The target is an Anisodus bifunctional inhibitor/plant lipid transfer protein/seed storage helical domain-containing protein.

Target sequence: MASNYIYNIFFVTILIYFLTINNNSLLPQANAAGGNCGNAPAASLVPCLGAAKNARVKVPPMCCGKVGALLKTSPKCLCAAILSPAAKNAGANPAIAVTIPKRCNIKNRPVGKRCGRYIVP

Starting antibody Fv, with VH and VL each numbered sequentially: VH: EVQLVESGGGLVQPGGSLRLSCAASGFTFSESAMHWVRQAPGKGLEWVASIYVDDGDTSYADSVKGRFTISADTSKNTAYLQMNSLRAEDTAVYYCARMGVGSSKDSDTDEASFYWGQGTLVTVSS VL: DIQMTQSPSSLSASVGDRVTITCRASQSILDMLAWYQQKPGKAPKLLIYSASSLESGVPSRFSGSRSGTDFTLTISSLQPEDFATYYCQQYAIEPRTFGQGTKVEIK

The predicted pose of the binder on its target:
């Protein structure tokens, strides 16, 4: 009795976990105009969440590294991550998030370019 | 050294059309956002339309949507505003502008990019 | 769209007066706000950018400040050439919207 119940709960838990991993494409794509970036850029920017909620906090060095890397390889995907449902659901404010490259002292940032409706400072 | 020179204004009857031009110099036109802003006599400034020249993305005020078309020609460094189905309430001085992307002084780019043309008058009257 | 609420809509003042004009953004625009002066028949002239940075050639009697989403243009001692209409404009979020304007008139 107890061991079958434990196996059933474990099996159901594994199936739920497997289904959630395989269904990560249920998240809406954030940037149709800039191409399909998937969820990887948003996930790589988790260290930026605090800085994306508060314009006055120091941006963590790991966040600045991830932002710098995306600006060099896929600047449109950085913008897609900022505008993504995942970032919104995590509490990021896009108006604050677009300031992160400047707060990281990244000189070759896209000043004056648009990310959605937000102008990069 | 930045210059924005509007032309093409004039008197037109309701329902008519005009095309405004904004000849630009002194900056990299192909990487710029260009804006049309109008001012009716005795009234405030009203944004009309914008174009981001690099990707061709445009936006319009609700009051002109479907009637006005903004465009850009990078070979001539010129932005245009095609105005169709004109109404009396479209009577205004029309400015082309760069309305700034100023950030901190530590930027190496055009931090304070606020330039306005002299304006061209459009009068819509019978 | 960001609404810029500018006040007052007009004011009367004498030469030498301290004049204060305010502008409130309907949401955060950081410091990405400009102040313009406009005289009849002329294009707007930039006075202040980045909320508080004085444009080259603008007299030091003009200053700007920010507290959250509230922005203030101050003329410390009004001069005869300062009778004009003043506009704020945000450039943080498209479309880049203007306040309604403040006409500064001679008392």
């Amino acid at each position: 009795m107890a061991s079958n119940y434990i196996y059933n709960i474990f099996f159901v838990t594994i199936l739920i976990y497997f289904l959630t991993i395989n269904n990560n494409s249920l998240l809406p794509q954030a940037n149709a105009a800039g191409g399909n970036c998937g969820n990887a850029p948003a996930a790589s920017l988790v260290p930026c969440l605090g800085a994306a909620k508060n314009a006055r906090v120091k941006v963590p060095p790991m966040c600045c590294g991830k932002v710098g890397a995306l600006l060099k390889t896929s600047p449109k995907c950085l913008c897609a991550a900022i505008l993504s449902p995942a970032a919104k659901n995590a509490g990021a404010n896009p108006a604050i998030a677009v300031t992160i490259p400047k707060r990281c002292n990244i000189k070759n940032r896209p000043v004056g370019k648009r990310c959605g409706r937000y102008i990069v400072p | 050294e930045v210059q924005l020179v509007e032309s093409g204004g004039g008197l037109v009857q309701p329902g008519g059309s005009l095309r405004l031009s904004c000849a630009a110099s002194g900056f990299t036109f192909s990487e710029s956002a260009m804006h049309w802003v109008r001012q009716a006599p005795g009234k405030g400034l009203e944004w009309v339309a914008s174009i981001y020249v690099d990707d061709g993305d445009t936006s319009y005020a609700d009051s002109v949507k479907g009637r006005f078309t903004i465009s850009a020609d990078t070979s001539k460094n010129t932005a245009y505003l095609q105005m169709n189905s004109l109404r009396a309430e479209d009577t205004a001085v029309y400015y082309c502008a760069r309305m700034g992307v100023g950030s901190s002084k530590d930027s190496d780019t055009d931090e304070a990019s606020f330039y306005w043309g002299q304006g061209t008058l459009v009068t819509v009257s019978s | 769209d960001i609404q810029m609420t500018q006040s007052p809509s007009s004011l009367s003042a004498s030469v030498g007066d301290r004049v204060t004009i305010t502008c409130r953004a309907s949401q955060s625009i950081l410091d990405m706000l400009a102040w313009y002066q406009q005289k009849p028949g002329k294009a707007p002239k930039l006075l202040i950018y980045s909320a508080s940075s004085l444009e080259s050639g603008v007299p030091s009697r003009f200053s700007g400040s920010r507290s959250g989403t509230d922005f203030t243009l101050t003329i410390s001692s009004l001069q005869p050439e300062d009778f004009a209409t003043y506009y704020c404009q945000q450039y943080a979020i498209e479309p880049r919207t203007f306040g309604q304007g403040t006409k500064v008139e001679i008392k």

Every structure and binding outcome here comes from computation rather than measurement.

## VH V101Q

What is V101Q in VH likely to do to binding? Likely nothing, so the starting design remains the reference, the best design so far. In CDR-H3, Val101 rests against the target's Gly112, whereas glutamine lies against its Ile119 and Pro121. One contact seems to be traded for others of similar worth.

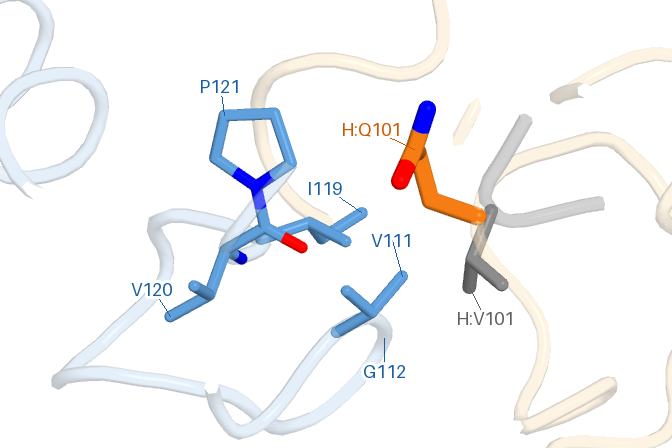
VH V101Q near target Gly112, Ile119 and Pro121, with the old side chain gray, the new one orange and target residues blue. In every panel, a dashed line is a polar contact in that particular model; some don't hold up in repeat predictions, and the text doesn't count them.

## VL I93Y

Does the VL I93Y mutant lose affinity for the target? Yes, a large loss is predicted. Ile93 in CDR-L3 sits against the target's Arg117 and Tyr118. Tyrosine may be too bulky here, but the mutant cannot be placed reliably, so contacts cannot explain the result.

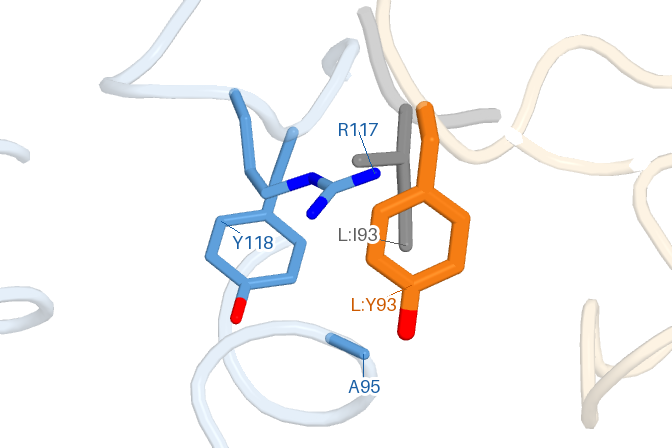
VL I93Y with target Ala95, Arg117 and Tyr118.

## VL M32R

What does VL M32R do to affinity? It raises predicted affinity greatly, and this mutant becomes the reference. Met32 in CDR-L1 touches the target's Pro121. Arginine keeps that contact and adds a hydrogen bond to the backbone of target Ile119, while VH Asp55 gains a salt bridge with target Lys113. A long side chain tipped with hydrogen-bond donors probably suits this spot because it can both pack and reach the backbone.

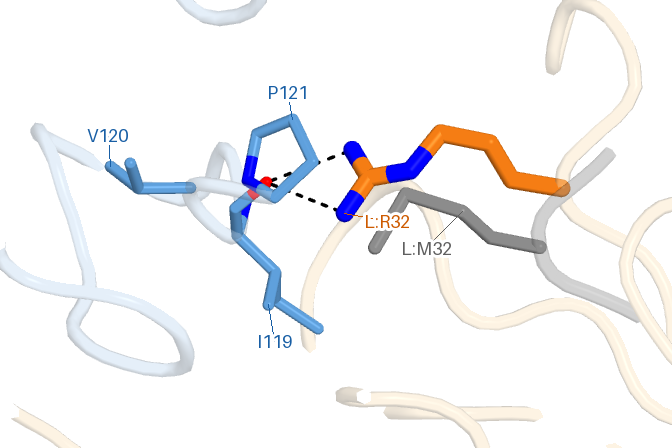
VL M32R with target Ile119, Val120 and Pro121.

## VL L30F

How does VL L30F alter the way the binder recognises the target? Predicted recognition worsens. Leu30 in CDR-L1 meets the target's Ile96, but phenylalanine lies against its Thr99 and Arg103. The binder shifts, and VH Tyr52 loses its contacts with target Gly112 and Lys113. The larger ring may not fit where leucine does.

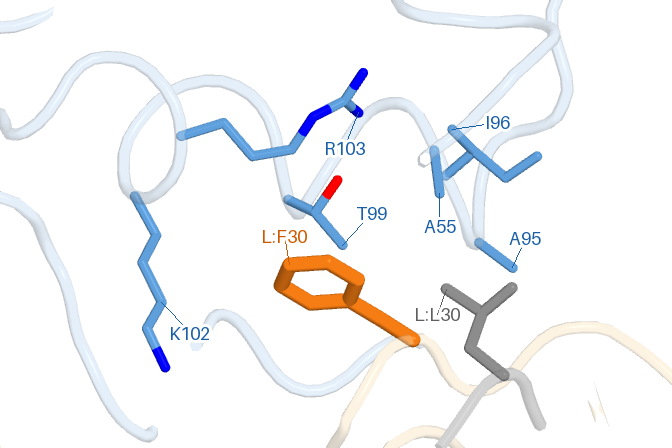
VL L30F with target Ile96, Thr99 and Arg103.

## VH S103R

What is VH S103R likely to do to binding? Likely very little. Ser103 in CDR-H3 touches the target's Asn108, while arginine reaches its Val111 and comes near the like charge of its Arg109. The binder moves, gaining salt bridges from VH Asp110 to target Lys102 and Arg109 but losing contacts with Gly112 and Lys113. These effects may cancel, and serine stays.

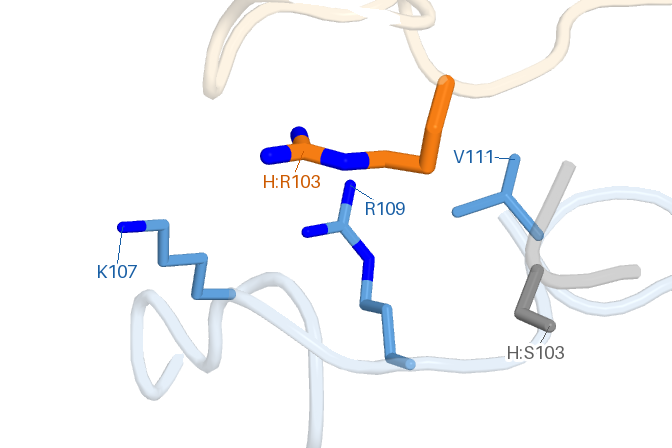
VH S103R with target Lys107, Arg109 and Val111, the old binder overlaid on the new pose.

## VH S59G

Does the VH S59G mutant lose affinity? No, predicted affinity is preserved, and the reference stands. Ser59 in CDR-H2 only grazes the target's Arg114, as does glycine, so the hydroxyl appears to contribute little.

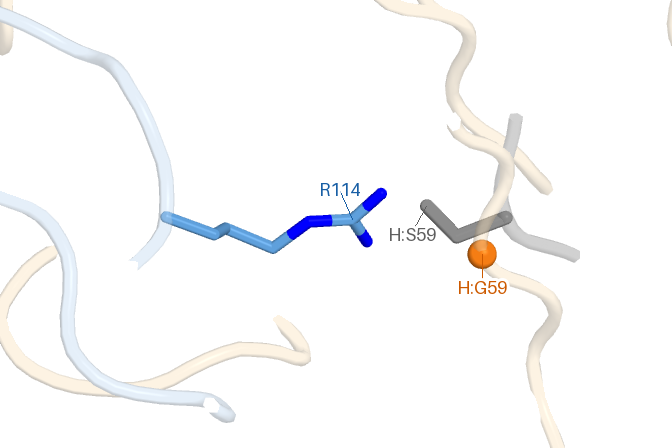
VH S59G with target Arg114.

## VH Y52A

What does VH Y52A do to affinity? It is predicted to lower it. Tyr52 in CDR-H2 lies against the target's Lys113 and Arg114 and hydrogen-bonds to the backbone of its Gly112. Alanine keeps only the Lys113 contact, and nearby CDR-H3 contacts also go. The ring probably offers these long basic side chains a broad surface that a methyl group cannot replace.

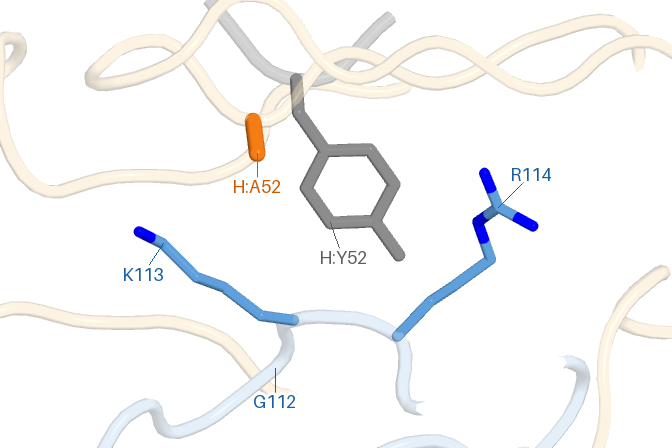
VH Y52A with target Gly112, Lys113 and Arg114.

## VL I93E

How does VL I93E alter recognition of the target? Modelled recognition worsens. Glutamate keeps isoleucine's contacts with target Arg117 and Tyr118 and even adds a salt bridge to Arg117. However, CDR-H3 loses contacts along the target from Val111 to Lys113. Together with the tyrosine mutant, this suggests that a medium-sized nonpolar side chain fits best.

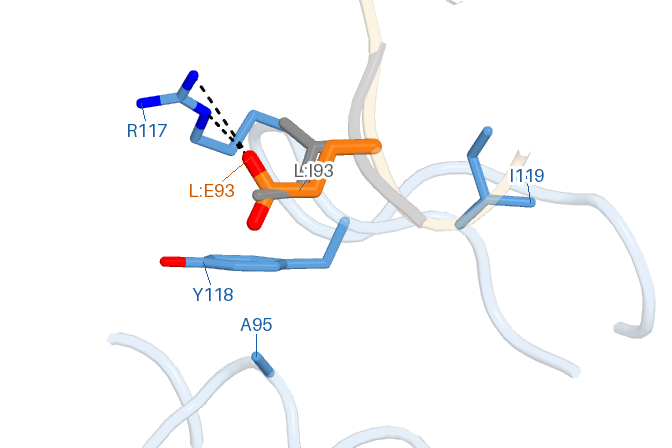
VL I93E with target Arg117 and Tyr118.

## VL R96S

What is VL R96S likely to do to binding? Likely diminish it. Arg96 in CDR-L3 leans on the target's Ile119, while serine makes no lasting contact. VH Glu111 also loses touch with target Pro121. Serine is probably too short to cover this nonpolar patch.

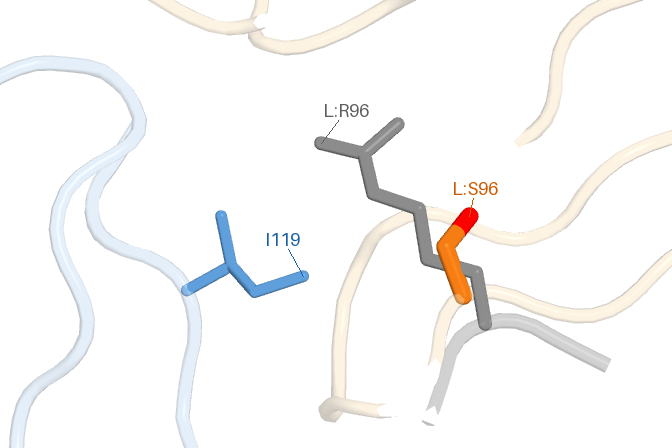
VL R96S with target Ile119.

## VL R32E

Does the VL R32E mutant lose affinity? Yes, a loss is predicted, so Arg32 is kept. Glutamate still touches the target's Pro121, but the hydrogen bond to its Ile119 backbone disappears. A charged carboxylate cannot donate to a backbone carbonyl, which supports the idea that arginine helps through this bond.

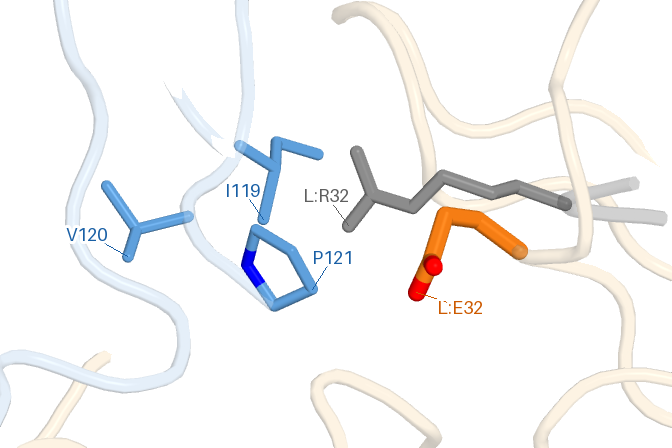
VL R32E with target Ile119, Val120 and Pro121.

## VH V101E

What does VH V101E do to affinity? It raises predicted affinity, and the change joins VL M32R in the new reference. Valine contacts target Gly112 and Lys113, whereas glutamate lies against Ile119 and Pro121. Contacts around target Lys113 rearrange, with VH Glu31 gaining a hydrogen bond and a salt bridge as VH Asp55 loses its bridge.

Glutamine reaches the same patch without benefit, so negative charge may help on this basic target. That is uncertain, since Glu101 forms no salt bridge itself and the glutamine mutant lacks VL Arg32.

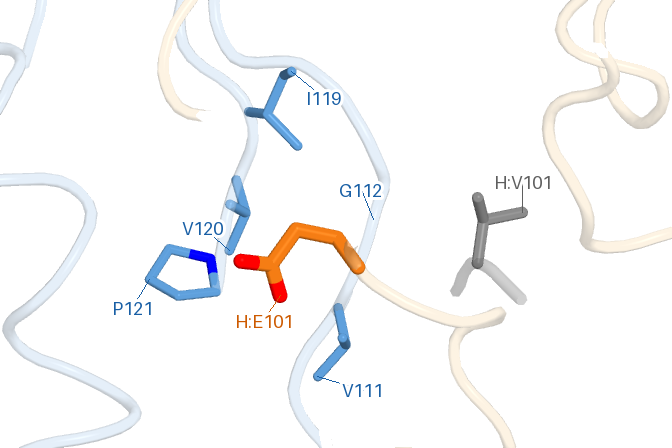
VH V101E with target Gly112, Ile119 and Pro121, the old binder overlaid on the new pose.

## VH D54N

How does VH D54N alter recognition? Predicted recognition is essentially unchanged, and aspartate stays. Asp54 in CDR-H2 touches the target's Lys113 and pairs with its charge, while asparagine has no stable contact. VH Glu31 also lets go of that lysine, but VH Asp55 and Asp57 form salt bridges to it, apparently compensating.

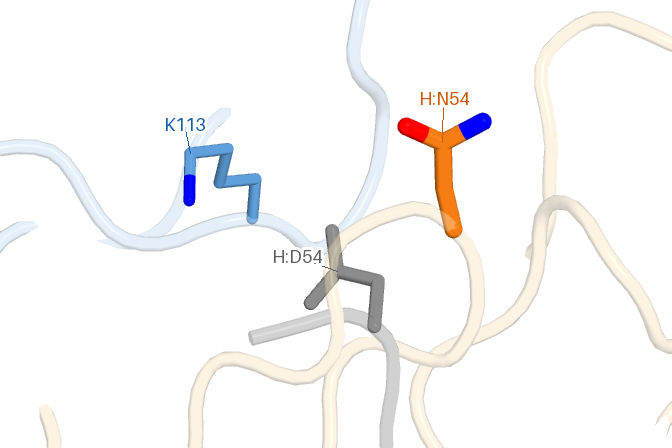
VH D54N with target Lys113.

## VH D54W

What is VH D54W likely to do to binding? Likely diminish it sharply. Tryptophan rests against the target's Gly112 and Lys113, but the lysine loses its salt bridges to both VH Asp54 and Glu31. Unlike in the asparagine mutant, no other acidic residue steps in. The bulky ring may keep those partners away.

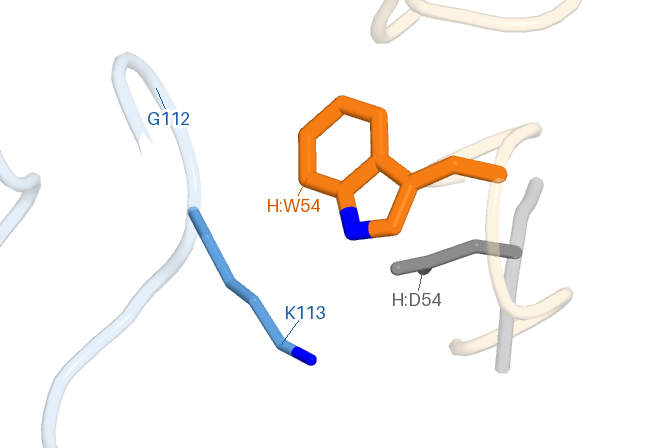
VH D54W with target Gly112 and Lys113.

## VH E101D

Does the VH E101D mutant lose affinity? Yes, computed affinity falls, so Glu101 is kept. Aspartate has the same charge but is one methylene shorter, and it gives up the contacts with target Ile119 and Pro121 without settling on others. Reach seems to matter here, and charge alone appears insufficient.

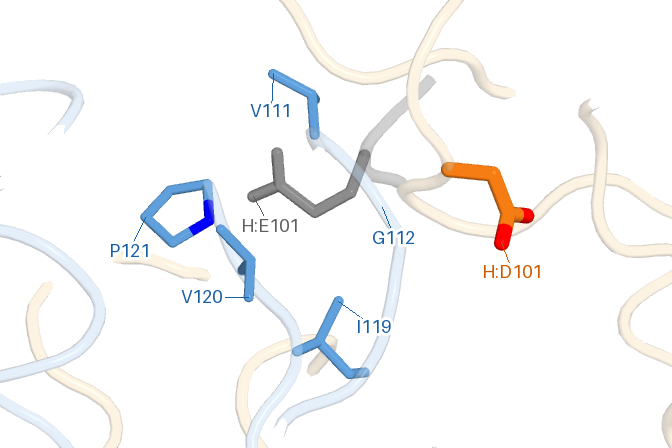
VH E101D with target Gly112, Ile119 and Pro121.

## VL A92F

What does VL A92F do to affinity? It lowers predicted affinity greatly. Ala92 in CDR-L3 makes a backbone-to-backbone hydrogen bond with the target's Ile119. Phenylalanine keeps it and adds contacts with target Ala95 and Tyr118, but the binder shifts, and VH Glu31 and Asp54 lose contacts with target Lys113. Making room for the ring seems to cost more than the new contacts return.

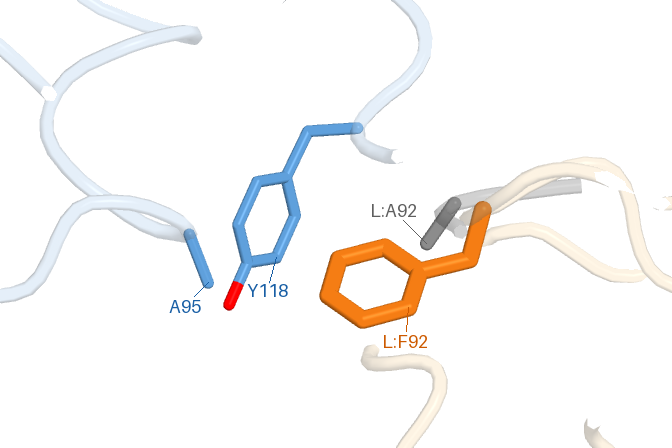
VL A92F with target Ala95 and Tyr118.

## VH D57N

How does VH D57N alter recognition? Recognition is expected to stay about the same, and the reference stands. Asp57 in CDR-H2 lies against the target's Arg114 and forms a salt bridge with it. Asparagine keeps the packing and substitutes a hydrogen bond, so a neutral polar partner appears sufficient.

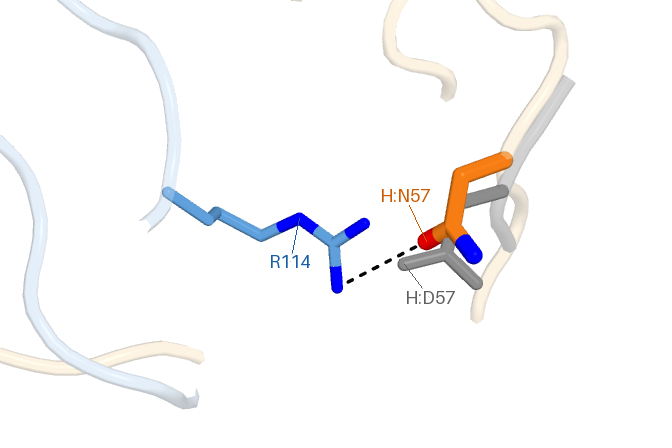
VH D57N with target Arg114.

## VH Y52L

What is VH Y52L likely to do to binding? Likely weaken it. Tyrosine contacts target Lys113 and Arg114, while leucine meets Gly112 and Lys113 and leaves Arg114. VH Glu31 and Asp54 also lose contacts with the lysine. With alanine faring poorly too, the position seems to need tyrosine's shape or hydroxyl rather than simply a nonpolar group.

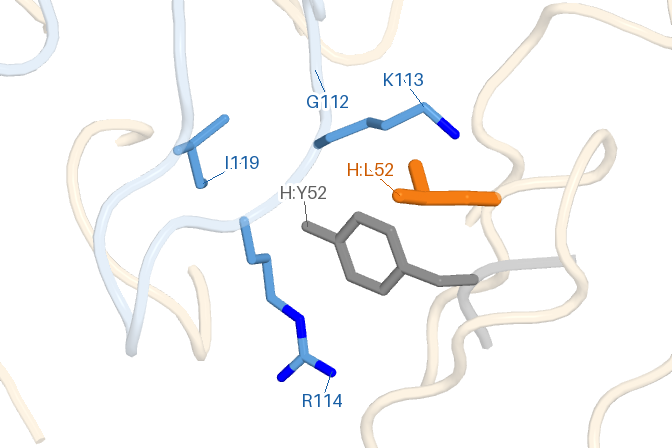
VH Y52L with target Gly112, Lys113 and Arg114.

## The overall best design

Which design comes out ahead? The one carrying VL M32R and VH V101E, which is predicted to bind far better than the start and has a confidently modelled interface.

Its sequence: VH: EVQLVESGGGLVQPGGSLRLSCAASGFTFSESAMHWVRQAPGKGLEWVASIYVDDGDTSYADSVKGRFTISADTSKNTAYLQMNSLRAEDTAVYYCARMGEGSSKDSDTDEASFYWGQGTLVTVSS VL: DIQMTQSPSSLSASVGDRVTITCRASQSILDRLAWYQQKPGKAPKLLIYSASSLESGVPSRFSGSRSGTDFTLTISSLQPEDFATYYCQQYAIEPRTFGQGTKVEIK

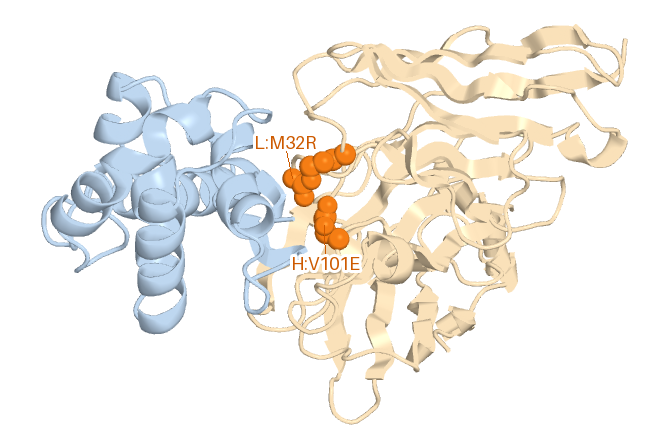
The final complex, with the target pale blue, the binder pale orange and the side chains from VL M32R and VH V101E as orange spheres.

What does this target want from a binder? Along the target's Arg117 to Pro121, the predictions favor long side chains around Ile119 and Pro121: arginine at VL 32 to pack and donate a hydrogen bond, glutamate at VH 101 and arginine at VL 96. VL Ala92 and Glu94 pair with the backbone of this stretch, and the favored fit keeps VL 92 small, with isoleucine at VL 93. Leucine at VL 30 suits the target's helical Ile96.

At the target's Lys113 and Arg114, the predictions favor tyrosine at VH 52 among acidic neighbours, although either VH Asp54 or Asp57 can become asparagine at little cost. VH 59 and 103 tolerate the changes tried.

The predictions argue against aromatic bulk at VL 30, 92 and 93 or VH 54, glutamate at VL 32 or 93, aliphatic replacements for VH Tyr52, and shortening VL Arg96 or VH Glu101. They favor a new local contact only when the rest of the interface can accommodate it.